Engineer: What is the target, and where does the binder sit?

Analyst: It is a MafI family immunity protein from Xanthomonadaceae, possibly just one domain. The site is mostly helical, with aromatic and aliphatic side chains bordered by an acidic loop and some basic residues. The structures and outcomes are all predictions, with no measurement behind them.

Engineer: The target sequence is MSRELSFIDKCIRGQELPDGIDGAVQAWHDDASIEMELSEYIGLTEEEYSAWLLDSSVILSVITARTNGQTFDEYIKGAMALPLAARGQGLSENSPVVKWLRRTGRIK

The starting design, a 68-residue minibinder with two helices, is QQKEEEIELLEAIIKFLSYFWLSLKAEIQARAGEDDDELFELVEMVKEIDRMQKMAKIKKKKLEKEAQ

In silico complex, binder last:
């Protein structure tokens, strides 16, 4: 019997769309038998979950980072090193996610 | 009898925490464009709500098993 894939794992494999995450959250809220935290149920690390709370589009960055074999911090740090014109929304110096990562000592 | 009443209370707590979660998530998203240090405190509060909801689910399941 194979292990159940998390929502994020399914997205990486192309078995789920990232915009289905609200449905996964609702399923967790509705099922009192699920004895894990929501972040574990979705398949996000503590850091990824915090970033996702700040900016829902983070789910796409998480998928990209894992596809590249990077941690979320490593992905963001590399994206911030690119010329400003190549940066996406949510990767600017003013992004709440970037500010949070700096506050917690994850990036410069 | 007392366990049944505690189970009902835990159900109410879980439902409240679910609504509180949604309310906080909406607040975080509404304030995400602001330079506001309190935003990060809201993120930490959501994580605490998640932990509280997990604990309530565990306790409810234990009591239901004992009431069988």
């Amino acid at each position: 019997m194979s292990r159940e894939l998390s929502f994020i794992d399914k997205c990486i494999r192309g078995q789920e769309l990232p915009d289905g995450i609200d449905g996964a959250v609702q399923a967790w809220h509705d099922d009192a038998s699920i004895e894990m935290e929501l972040s574990e149920y979705i398949g996000l690390t503590e850091e990824e979950y915090s970033a996702w709370l700040l900016d829902s589009s983070v789910i796409l960055s998480v998928i990209t980072a894992r596809t590249n074999g990077q941690t979320f911090d490593e992905y963001i740090k590399g994206a911030m090193a690119l010329p400003l014109a190549a940066r996406g929304q949510g990767l600017s110096e003013n992004s709440p996610v970037v500010k949070w990562l700096r506050r917690t000592g994850r990036i410069k | 009898q007392q366990k049944e009443e505690e189970i009902e209370l835990l159900e109410a707590i879980i439902k409240f925490l679910s609504y509180f979660w949604l309310s906080l998530k909406a607040e975080i998203q509404a304030r995400a464009g602001e330079d506001d240090d309190e935003l990060f405190e809201l993120v930490e509060m959501v994580k605490e709500i998640d932990r509280m909801q997990k604990m309530a689910k565990i306790k409810k399941k234990k009591l239901e098993k004992e009431a069988q």

Each round mutates the template, meaning the best design so far. What comes of R51Q/K54R/I58L, on helix 2?

Analyst: Predicted binding is about the same, so the template stays. Q51 gains a hydrogen bond to target E37, R54 gains one to the target's E35 backbone, and L58 lies against E35 as isoleucine did. These added bonds to the acidic loop bring no net benefit.

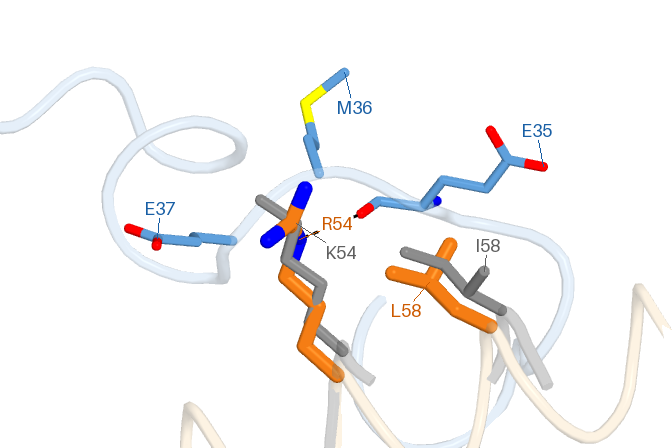
K54R and I58L near target E35, M36 and E37, with old side chains gray, new ones orange and target residues blue. In every panel, a dashed line is a polar contact in that particular model; some don't hold up in repeat predictions, and the text doesn't count them.

Engineer: How about W21D/K47S, one on each helix?

Analyst: That ranks far lower and is dropped. Binder W21 nestles among target V25, H29, L38 and W52 and hydrogen-bonds to Y49, whereas aspartate reaches only H29. S47 loses lysine's salt bridge to target E46 and hydrogen bond to S50. Stripping a large ring from a hydrophobic patch is the likelier cause, though the mutations aren't separated.

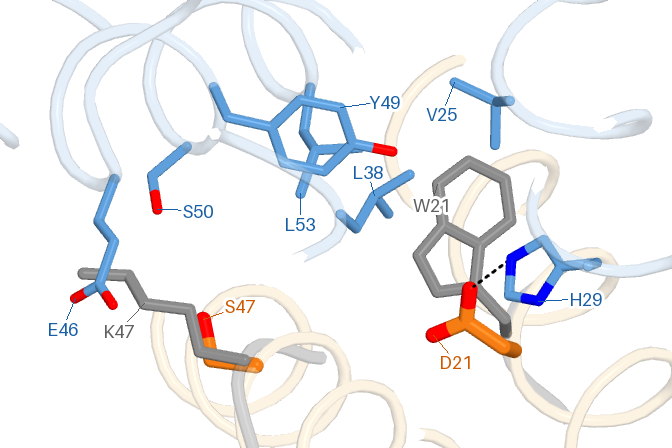
W21D and K47S with target V25, H29, L38, E46, Y49 and S50.

Engineer: And Q53M/K54V, on helix 2?

Analyst: Predicted binding is stronger, and this becomes the template. Q53 touched target W28, while methionine covers H29 too. V54 trades lysine's contact with target E35 for W28, keeping E37. Nonpolar side chains plausibly suit that tryptophan's face, but neither mutation can claim the credit alone.

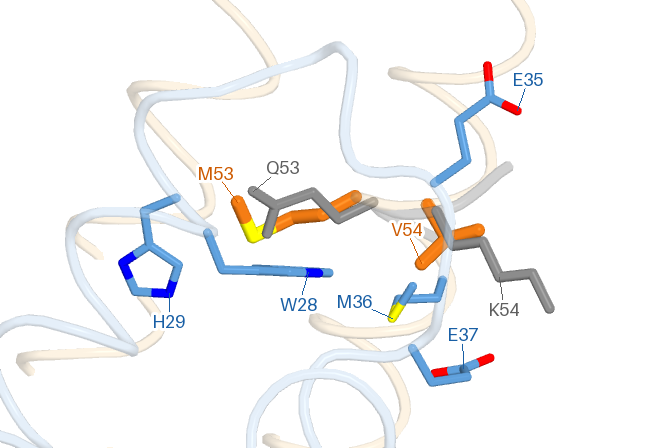
Q53M and K54V beside target W28, H29, E35 and E37.

Engineer: What does L22Y/K61R do?

Analyst: It ranks level and isn't kept. Y22, on helix 1, retains leucine's contact with target H29, adds V25 and hydrogen-bonds to Q26. R61 forms a salt bridge with target E35, which lysine only grazes in the template. Meanwhile binder M53 loses target H29 and V54 loses W28, perhaps offsetting the gains.

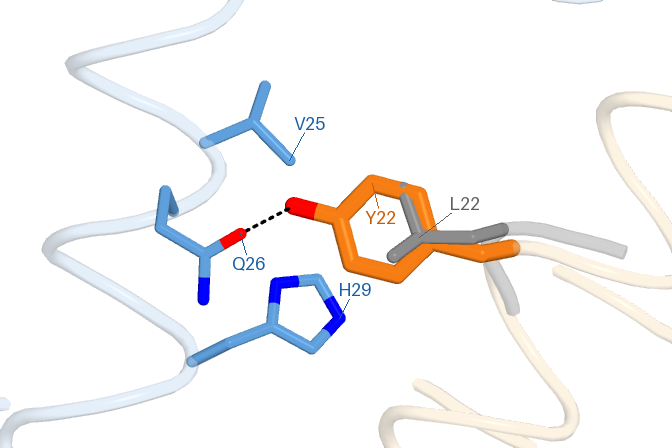
L22Y beside target V25, Q26 and H29.

Engineer: What about L39K/V43L, early in helix 2?

Analyst: The ranking barely moves, so the template holds. K39 only brushes target L54 and P96, where leucine rested. L43 keeps valine's contacts with target S50, L53 and L54 and extends to W100. Binder K47 loses its salt bridge to target E46, which suggests that bridge is dispensable.

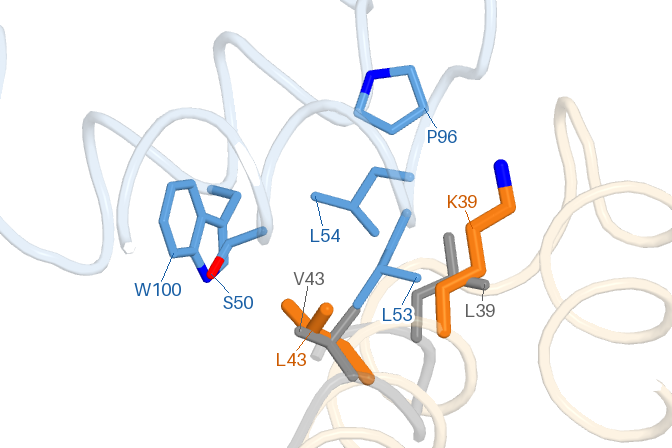
V43L and L39K with target S50, L53, L54, P96 and W100.

Engineer: Suppose L22Y is paired with K47H.

Analyst: Predicted binding is essentially unchanged, and neither is retained. Y22 again hydrogen-bonds to target Q26. H47 gives up target E46 but leans on Y49 and preserves the hydrogen bond to S50, so histidine seems an adequate substitute.

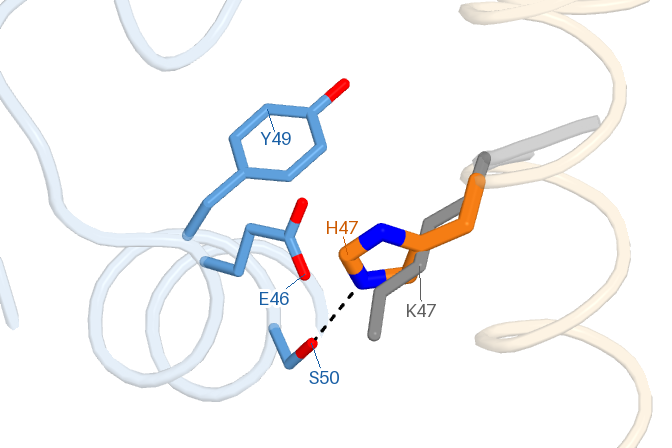
K47H beside target E46, Y49 and S50.

Engineer: How does L22Q/Q29L/D50E fare?

Analyst: It is predicted to bind worse and is set aside. Q22 leaves target H29, and L29, at the end of helix 1, makes only glancing contacts. E50 keeps aspartate's hydrogen bond to target Y49 and adds L38, but binder W21 loses Y49 and W52, and K25 its bond to S56. The longer acid may crowd W21, though the other mutations could be responsible.

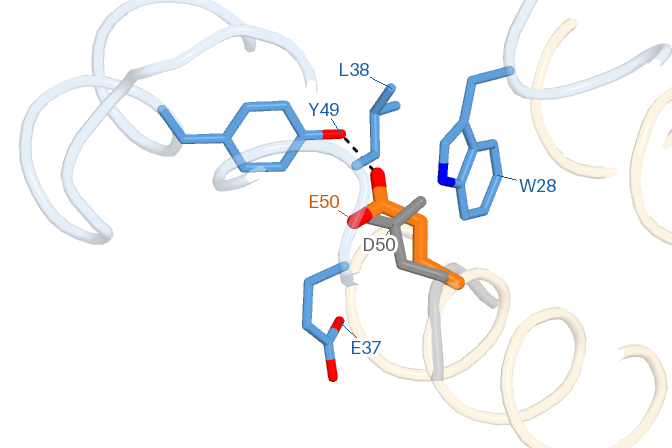
D50E near target W28, E37, L38 and Y49.

Engineer: What happens with R31G/K61R/K65E?

Analyst: The set is predicted to stabilize the complex and becomes the template. R61 lies against target E35 and forms the salt bridge that lysine lacked. Positions 31, ending helix 1, and 65, late in helix 2, have no lasting target contact before or after. Since K61R brought no gain alongside L22Y, the contacts don't fully explain this result.

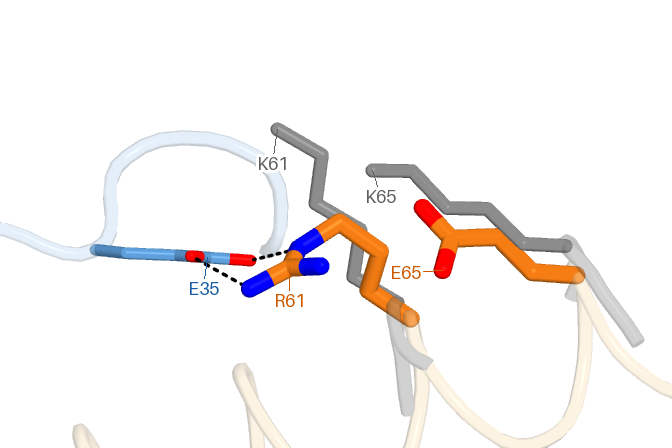
K61R and K65E, with target E35.

Engineer: And S23T/A32I/K47H?

Analyst: It ranks alongside the template, which stays. Position 23 on helix 1 remains out of contact, while I32, in the binder's loop, newly reaches target P96. H47 touches target Y49 and bonds to S50, just as lysine now does.

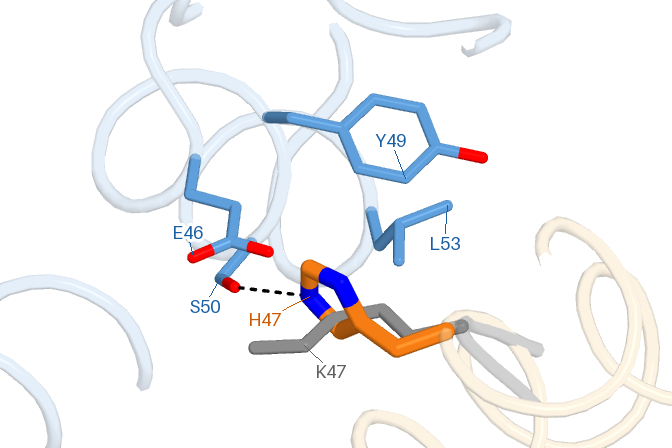
K47H among target E46, Y49, S50 and L53.

Engineer: What is the outcome of E8A/V46I?

Analyst: There is no real shift in predicted binding, so neither is adopted. Position 8, early in helix 1, is off the interface. I46 on helix 2 meets target L53 as valine did, and its extra carbon finds no new partner.

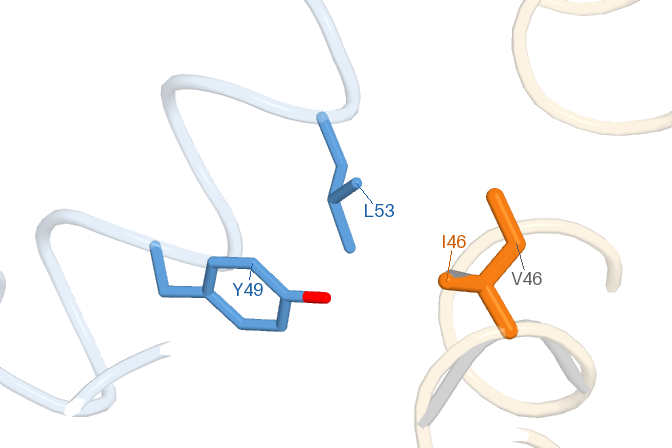
V46I near target Y49 and L53.

Engineer: How about F40V/D50Y/I58Q, along helix 2?

Analyst: It ranks much lower and is discarded. No reliable pose emerges, so the new contacts are unknown. In the template, F40 spans target L54, K99, W100 and R103, D50 bonds to Y49, and I58 rests on E35. Valine may underfill the first site and tyrosine crowd the second, but the blame can't be divided.

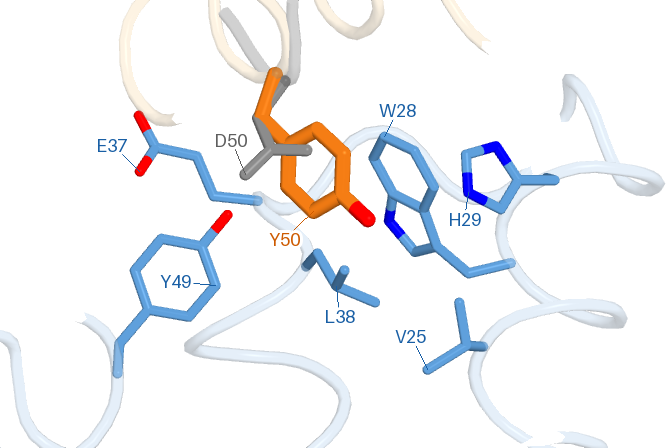
D50Y with target V25, W28, H29, E37, L38 and Y49.

Engineer: What about E34V/L39K?

Analyst: The pair ties with the template and isn't carried forward. Binder loop position 34 makes no steady contact either way. L39 by now only skims target L54, and lysine skims L54 and P96, as expected of a peripheral position.

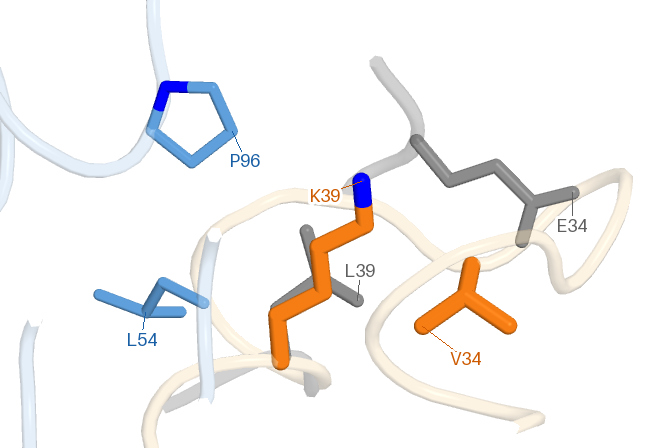
L39K and E34V, with target L54 and P96.

Engineer: Does L22Y/K47H behave differently on this template?

Analyst: No, it again ranks level and is left out. Y22 adds target V25 and Q26 to leucine's H29 contact, and H47 matches lysine at Y49 and S50. Small gains and losses elsewhere, including binder M53 slipping off target H29, may cancel.

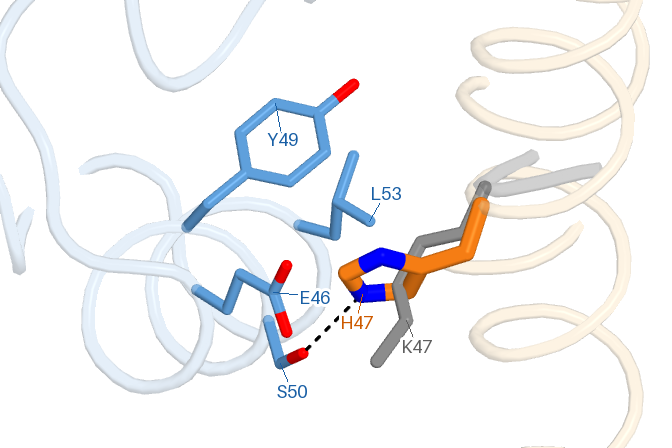
K47H with target E46, Y49, S50 and L53.

Engineer: And E5A/E8A, near the start of helix 1?

Analyst: Predicted binding holds steady, and so does the template. Neither position engages the target as glutamate or alanine, so these charges appear to matter little.

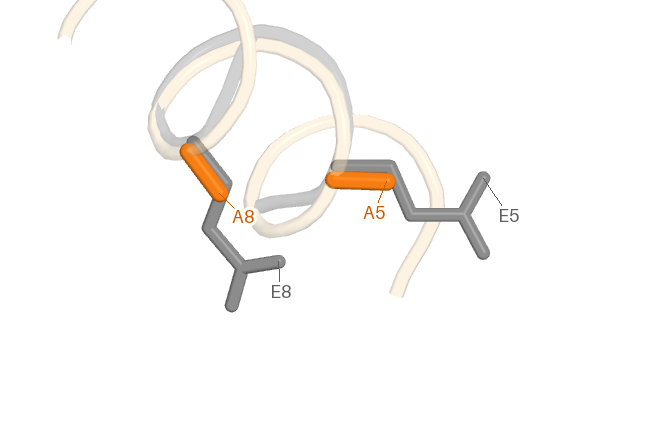
E5A and E8A, with no target residue close enough to draw.

Engineer: What does L39K/I58R give?

Analyst: An equivalent ranking, so it isn't kept. K39, like leucine, stays at the fringe of target L54. R58 retains isoleucine's contact with target E35 and adds a hydrogen bond to its backbone. Such an exposed bond may gain little over bonding to water.

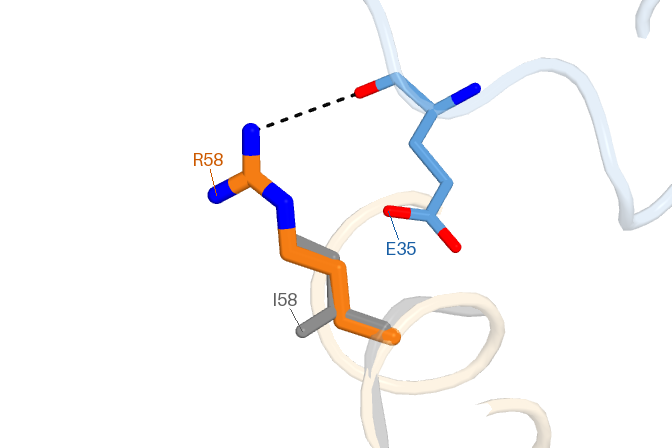
I58R beside target E35.

Engineer: How does S18W/K47Q/K57Q turn out?

Analyst: It is predicted to destabilize the complex greatly and is dropped. K57 on helix 2 hydrogen-bonds to the backbone of target W28, D31 and I34, and the shorter, neutral glutamine loses those bonds. Q47 keeps target S50 but not Y49. W18 adds target V25 to serine's H29 contact, yet neighboring binder W21 loses H29 and W52. Both the lost lysine anchor and crowding on helix 1 could contribute.

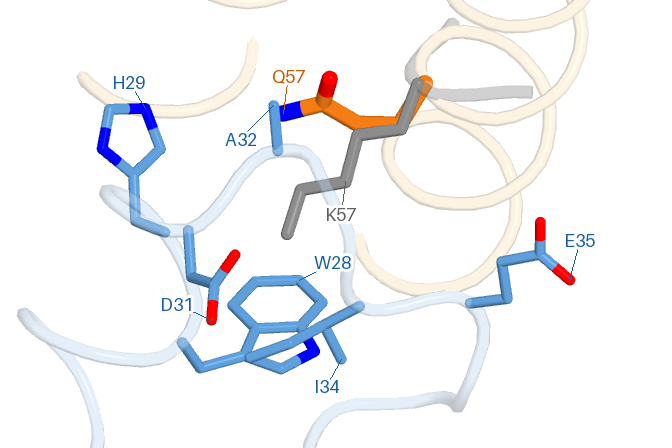
K57Q near target W28, H29, D31, A32 and I34.

Engineer: And I14P/K25I/I58P?

Analyst: Predicted binding is far weaker, so the template stands. There is no trustworthy pose to inspect. In the template, K25 lies across target W52 and L53 and bonds to S56, which isoleucine's side chain cannot do. I14 grazes target H29 and I58 touches E35, and prolines there may disrupt both helices.

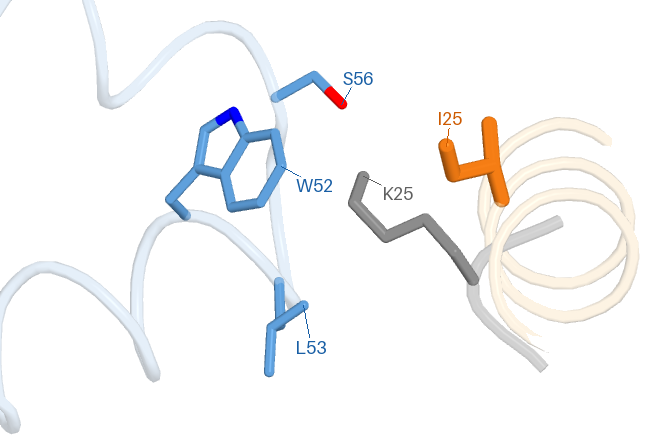
K25I laid onto the earlier design's pose, beside target W52, L53 and S56.

Engineer: Which design comes out best overall?

Analyst: The one carrying Q53M/K54V and R31G/K61R/K65E, which ranks above the start and has a confidently predicted interface. Its sequence is QQKEEEIELLEAIIKFLSYFWLSLKAEIQAGAGEDDDELFELVEMVKEIDRMMVMAKIKKRKLEEEAQ

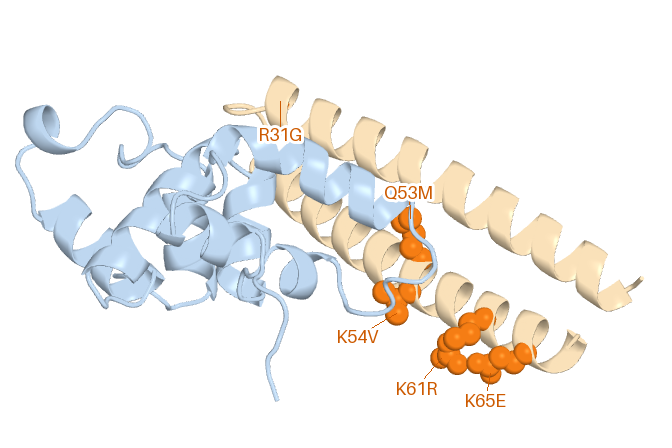
The final complex, with the target pale blue, the binder pale orange and side chains that differ from the start as orange spheres.

Engineer: So what does this target want from a binder?

Analyst: The predictions favor large aromatics at binder positions 21, against target V25, H29, L38 and W52, and 40, against L54 and W100. Between them, aliphatic residues at 43 and 46 cover target L53, and nonpolar M53 and V54 cover W28. The favored polar contacts are binder K25 to target S56, D50 to Y49, a hydrogen-bonding residue at 47 to S50, and K57 to the backbone around D31. Charges complement the edges, with binder R61 at target E35, and D36 and D37 at K99 and R103.

Extra contacts from binder positions 22, 32, 51 and 58 bring no clear predicted gain. The predictions argue against shrinking W21 or F40, replacing K25 or K57, enlarging S18 or D50, and putting proline in the helices, though each of those warnings rests on mutations made in combination.